A binder for this site on a YlbF family regulator from Campylobacterales has to cover a face built largely of strands, where hydrophobic side chains lie among polar and charged ones. The chemical problem is to bury the former without leaving the latter short of hydrogen-bond partners.

Target sequence: MNTVEMAYECACFKKSEYEAKKAFDNQQDAYNYANVLAELMNEEFCSTHQFVSQKTEDDNFIIGVFDNPNAGSCGTGSSDSSCDSGSCGC

Starting antibody Fv: VH: EVQLVQSGAEVKKPGESLKISCKGSGYDFDSYWIGWVRQMPGKGLEWMGIINPFNGFIRYSPSFQGQVTISADKSITTAYLQWSSLKASDTAMYYCARYELTLKGRNYDLWGQGTLVTVSS VL: DIVMTQTPLSSPVTLGQPASISCRSSQSLLFENGRTYLSWLQQRPGQPPRLLIYEASNRFSGVPDRFSGSGAGTDFTLKISRVEAEDVGVYYCMQSLQFPFTFGGGTKVEIK

Nothing here has been assayed; all structures and effects on binding are computed. Binder residues carry H: for the heavy chain or L: for the light chain, and unprefixed residues belong to the target. Numbering is sequential along each chain.

## Design 1: H:N55Y

For H:N55Y, predicted binding is about the same as for the starting design, the initial baseline. In CDR-H2, H:Asn55 hydrogen bonds to the side chain and backbone of Ser53. Tyrosine instead bonds to the Tyr31 backbone and lies against Tyr31, Asn35, Ser53, Gln54 and Phe61, while the salt bridge from H:Asp30 to Lys55 disappears. The added packing may simply offset the lost polar contacts. Asparagine stays.

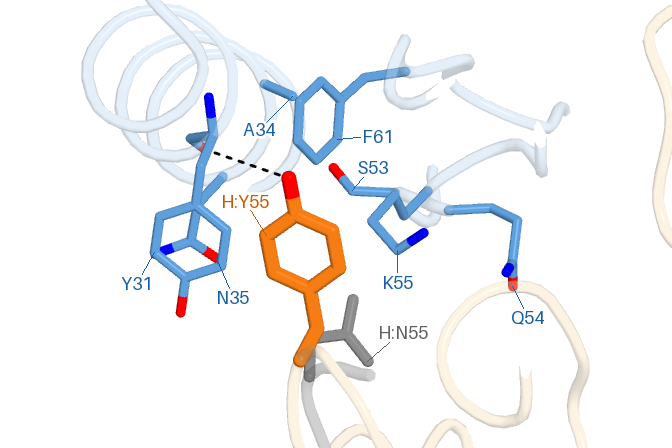
H:N55Y, with the old side chain in gray, the new one in orange and target residues, including Tyr31, Asn35 and Ser53, in blue. Throughout, dashed lines are the polar contacts of just the one model drawn; the discussion ignores those that don't recur across predictions.

## Design 2: H:R59H

The takeaway for H:R59H is that modelled binding holds steady. Both side chains only graze Gln50, which suggests that this CDR-H2 position contributes little. H:Asn55 loses its hydrogen bond to the Ser53 backbone at no evident cost. The baseline is unchanged.

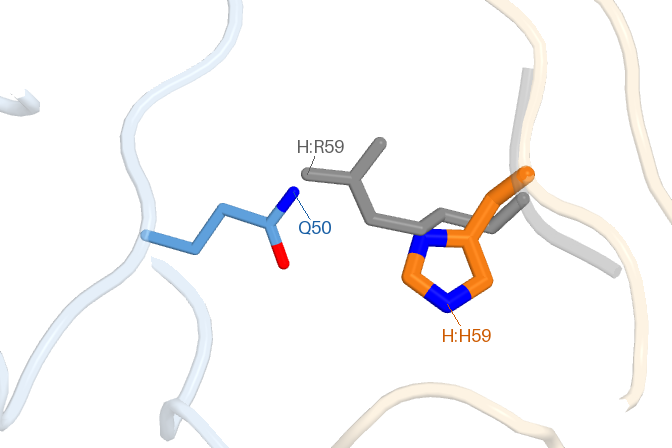
H:R59H beside Gln50.

## Design 3: H:K104E and L:L97I

Introducing H:K104E and L:L97I increases predicted affinity, and the pair enters the baseline. Neither lysine nor glutamate at H:104, in CDR-H3, keeps a lasting contact with the target. In CDR-L3, L:Ile97 rests on Asp67 and shares a main-chain hydrogen bond with it, as leucine does.

The contacts shift elsewhere. H:Ser31 gains a hydrogen bond to the Glu57 backbone, H:Asn55 trades the Ser53 backbone for Asn35, and H:Leu101 meets Gln54. H:Asp30 loses its salt bridge to Lys55, and L:Glu32 no longer sits close to the like charge of Asp67. A small resettling of the interface could explain the gain, but neither mutation can be credited alone.

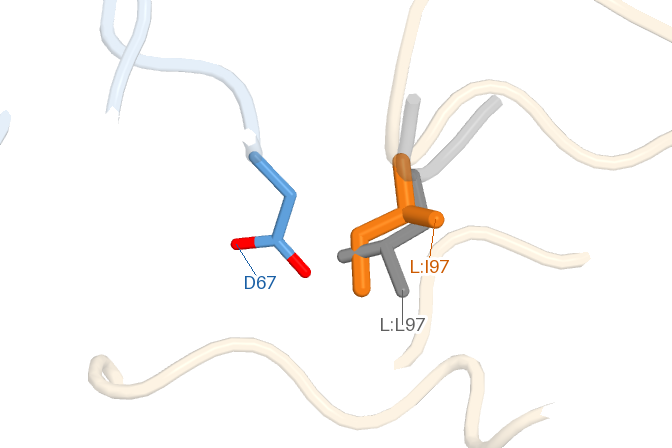
L:L97I beside Asp67.

## Design 4: H:F54L

Carrying H:F54L, the binder is predicted to bind better than the baseline, and the mutation is kept. In CDR-H2, H:Phe54 sits against Tyr31, Lys55 and Phe61; leucine retains Tyr31 and Lys55. H:Asp28 now touches Glu57, and H:Ser31 loses its bond to that residue's backbone. Since giving up Phe61 accompanies a gain, the aromatic ring may be bulkier than suits this spot between helix and strand.

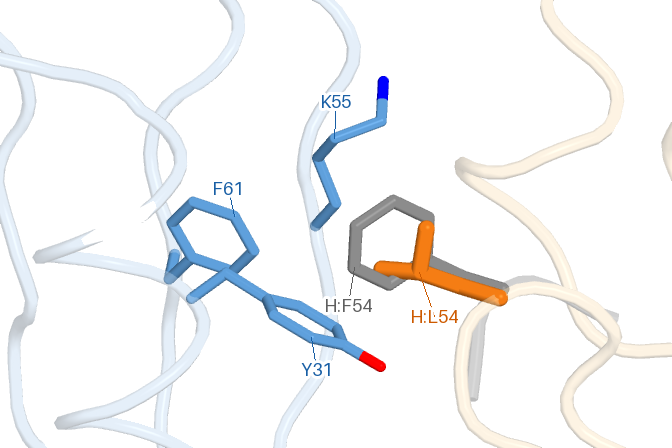
H:F54L with Tyr31, Lys55 and Phe61.

## Design 5: H:D30W and H:R106W

With H:D30W and H:R106W in place, computed binding stays level. Position H:30, in CDR-H1, only brushes the target with either residue. In CDR-H3, H:Trp106 still leans on Phe66 but lacks arginine's hydrogen bond to the Val65 backbone.

Hydrogen bonds involving backbone atoms appear between H:Ser31 and Lys55, H:Leu54 and Tyr31, and H:Leu101 and Gln54. Meanwhile H:Asn52 releases Gln54, and L:Phe101 leaves Phe66. These changes may cancel, and neither mutation is carried forward.

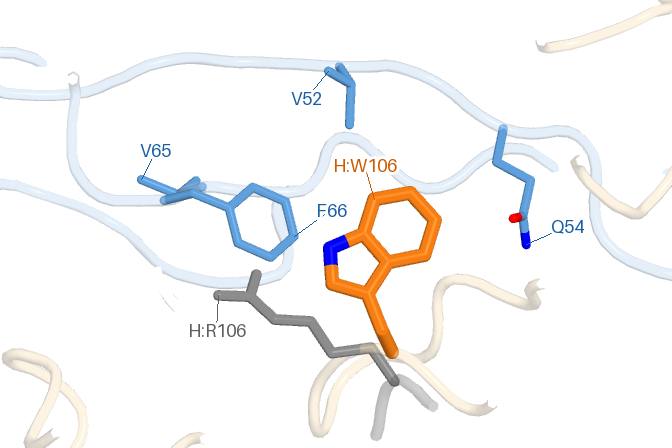
H:R106W with Val52, Gln54, Val65 and Phe66.

## Design 6: H:R106I

For H:R106I, predicted binding is essentially unchanged from the baseline. Isoleucine maintains neither the Val65 hydrogen bond nor the Phe66 contact. H:Asn52 also loses Gln54, and L:Glu32 approaches Asp67. H:Leu101 may compensate by touching Gly64 and bonding to Gln54 through its backbone. Arginine stays, although both replacements suggest that it is dispensable.

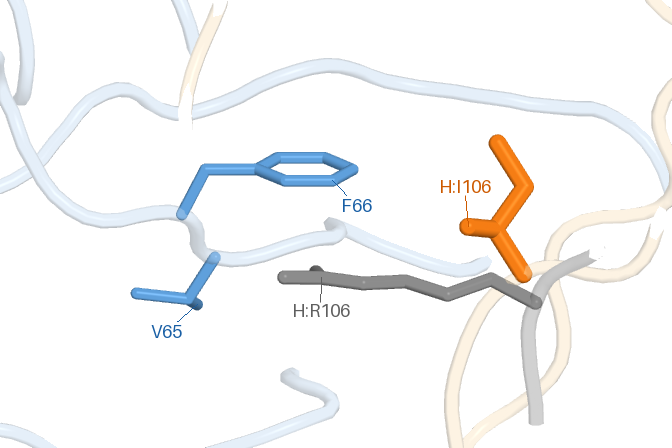
H:R106I with Val65 and Phe66.

## Design 7: H:S31A

The takeaway for H:S31A is that binding is expected to hold steady. This CDR-H1 serine hydrogen bonds to Lys55 and the Thr56 backbone. Alanine cannot, but it preserves the main-chain bond to Gln54 and the fit against Thr56 and Glu57. The hydroxyl's bonds may be worth little more than those it would make with water. The baseline keeps serine.

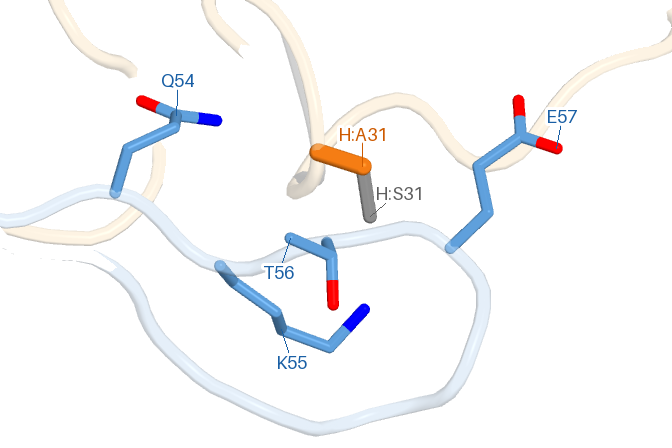
H:S31A with Gln54, Lys55, Thr56 and Glu57.

## Design 8: L:E32L

Introducing L:E32L sharply decreases predicted affinity. In CDR-L1, L:Glu32 lies against Tyr8 and hydrogen bonds to both Tyr8 and His49. The variant cannot be placed reliably on the target, so its contacts are unknown. A leucine side chain accepts no hydrogen bonds, and it plausibly leaves these polar groups without a partner. Glutamate is retained.

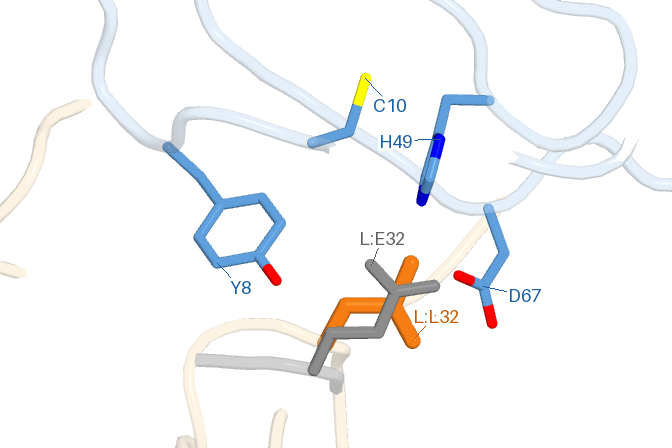
L:E32L, laid onto the earlier design's pose, with Tyr8, Cys10, His49 and Asp67.

## Design 9: L:F99Y

Carrying L:F99Y, the binder is severely impaired in modelled binding, and the mutation is dropped. Either ring at this CDR-L3 position contacts Phe66. H:Asn52 loses its bond to Gln54 and L:Glu32 nears Asp67, but both shifts also occur harmlessly with H:R106I, so the contacts do not explain the fall. One possibility is that the added hydroxyl is buried with no partner.

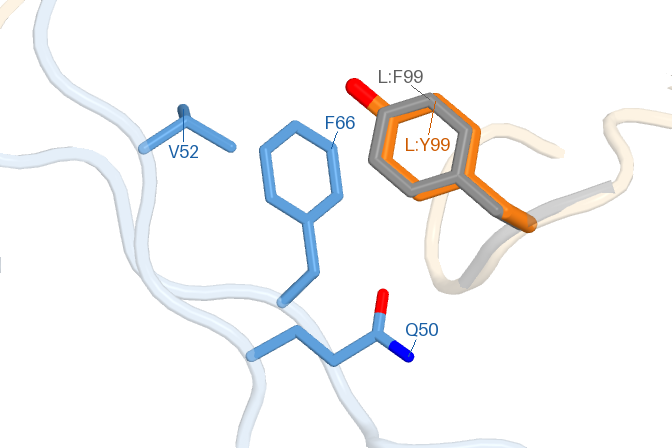
L:F99Y with Gln50, Val52 and Phe66.

## Design 10: L:S96D

With L:S96D in place, predicted binding rises, and this design becomes the baseline. Serine and aspartate alike make only glancing contact with Phe66 from CDR-L3, and the sole change elsewhere is that H:Asp28 leaves Glu57. No new contact accounts for the gain. An effect on loop shape or longer-range electrostatics is conceivable.

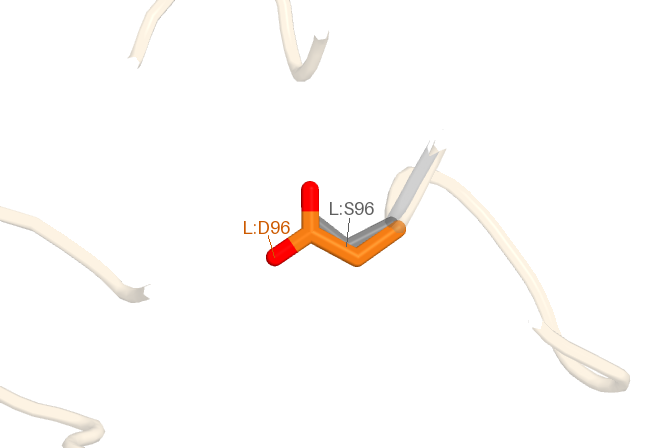
L:S96D, with no target residue near enough to be drawn.

## Design 11: H:L54G

For H:L54G, computed binding remains about equal to the baseline's. Glycine gives up leucine's contact with Lys55 and scarcely reaches Tyr31. H:Asp30 comes to rest on Lys55, H:Asn55 switches from the side chain of Ser53 to its backbone, and H:Asn52 loses Gln54. With leucine ahead of phenylalanine and level with glycine, avoiding bulk seems to matter more here than filling space. Leucine stays.

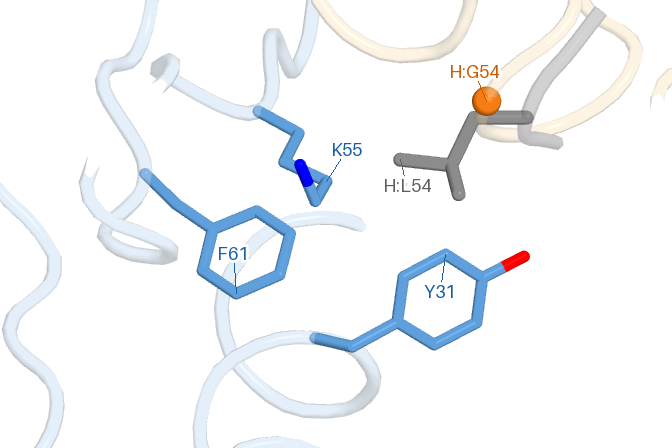
H:L54G with Tyr31, Lys55 and Phe61.

## Design 12: L:N33D

The takeaway for L:N33D is that predicted binding holds steady. Asparagine and aspartate have nearly the same shape, and each rests against Tyr8 from CDR-L1. That contact appears indifferent to the added charge. The mutation is not adopted.

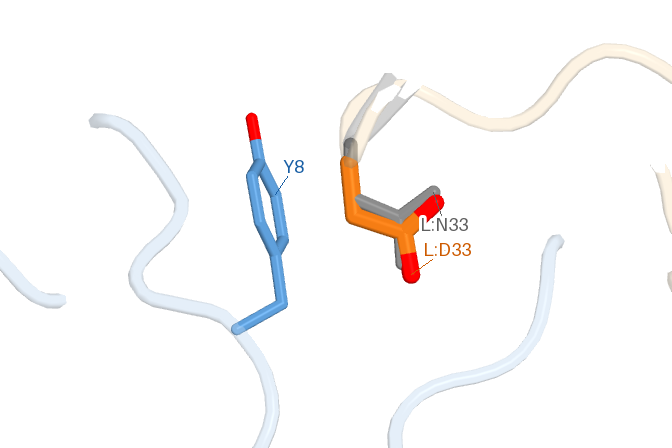
L:N33D beside Tyr8.

## Design 13: H:L103G and L:F101T

Introducing H:L103G and L:F101T lowers modelled affinity, so the baseline stands. In CDR-H3, H:Leu103 covers Ala7 and Ile62, which glycine hardly reaches. In CDR-L3, L:Phe101 meets Phe66, whereas threonine has no stable contact. L:Glu32 also moves close to Asp67. Lost hydrophobic packing is the likely cause, but the cost cannot be divided between the mutations.

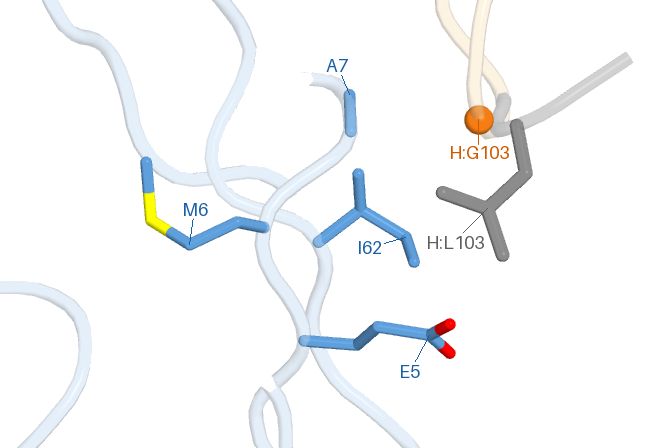
H:L103G with Glu5, Met6, Ala7 and Ile62.

## Design 14: L:Q98R

Carrying L:Q98R, the binder is about unchanged in predicted binding. Arginine keeps this CDR-L3 glutamine's contacts with Asp67 and Pro69 and adds a salt bridge to Asp67. Packing also appears between H:Asp28 and Glu57, H:Leu103 and Glu5, and L:Phe99 and Gln50. The richer contacts bring no clear benefit, perhaps because pairing charges requires stripping water from them. Glutamine stays.

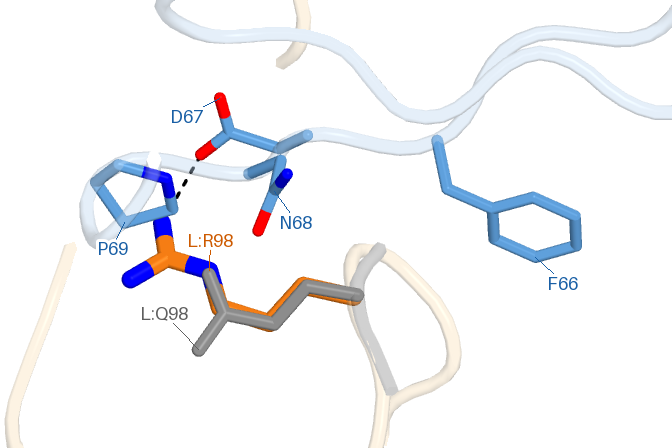
L:Q98R with Phe66, Asp67, Asn68 and Pro69.

## Design 15: L:E32D

With L:E32D in place, computed binding stays level. In the current baseline, L:Glu32 lies against Tyr8 and hydrogen bonds to His49, and the shorter aspartate does both. Set beside the leucine result, this suggests that the carboxylate matters more than side-chain length. The baseline keeps glutamate.

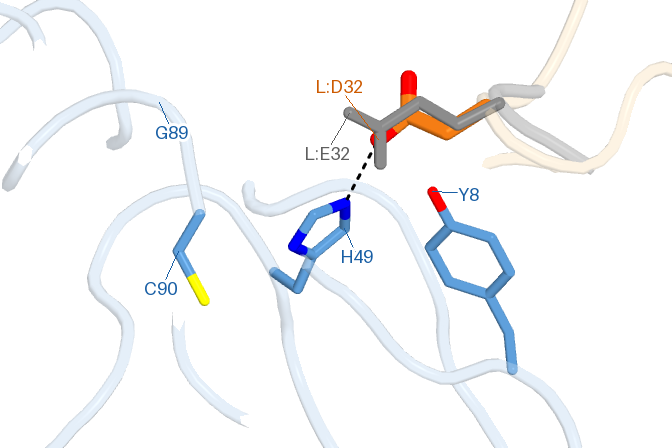
L:E32D with Tyr8, His49, Gly89 and Cys90.

## The resulting binder

The best design overall is design 10, which carries H:F54L, H:K104E, L:S96D and L:L97I. It is predicted to bind far better than the start, and its interface is modelled with confidence.

Final sequence: VH: EVQLVQSGAEVKKPGESLKISCKGSGYDFDSYWIGWVRQMPGKGLEWMGIINPLNGFIRYSPSFQGQVTISADKSITTAYLQWSSLKASDTAMYYCARYELTLEGRNYDLWGQGTLVTVSS VL: DIVMTQTPLSSPVTLGQPASISCRSSQSLLFENGRTYLSWLQQRPGQPPRLLIYEASNRFSGVPDRFSGSGAGTDFTLKISRVEAEDVGVYYCMQDIQFPFTFGGGTKVEIK

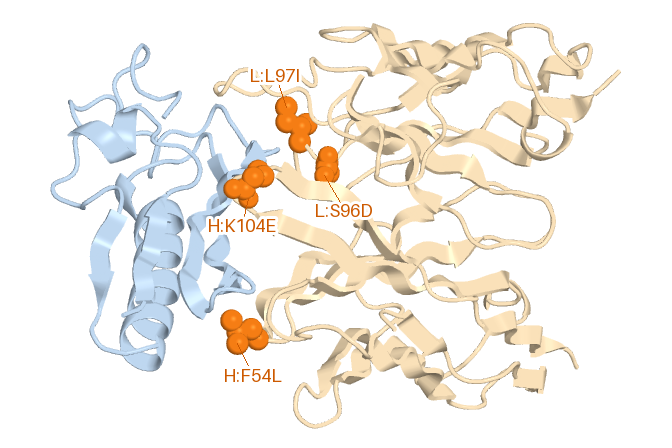
The whole final complex, with the target in pale blue, the binder in pale orange and side chains that differ from the start as orange spheres.

## What this target wants

The predictions favor hydrophobic cover for Phe66, supplied by L:Phe31, L:Phe99, L:Phe101 and H:Leu101, with H:Leu103 extending it over Ala7 and Ile62. Beside this patch they favor a carboxylate at L:32, either glutamate or aspartate, to hydrogen bond with His49.

Along the strand from Val52 to Thr56, H:Trp33 and H:Phe57 cover Val52, while H:Trp33, H:Asn52 and the backbone of H:31 bond to Gln54, and H:Asp28 pairs with Lys55. These roles rest on the modelled structure alone. Position H:54 appears to prefer something smaller than phenylalanine. Aspartate at L:96 is also favored, as is H:Glu104 together with L:Ile97, though none of these adds a direct contact.

Positions H:31, H:55, H:59, H:106, L:33 and L:98 tolerate the replacements tried, and extra packing or a new salt bridge there brings no predicted gain. The changes to avoid, by these predictions, are leucine at L:32, tyrosine at L:99, and removing the hydrophobic side chains of H:103 and L:101 together.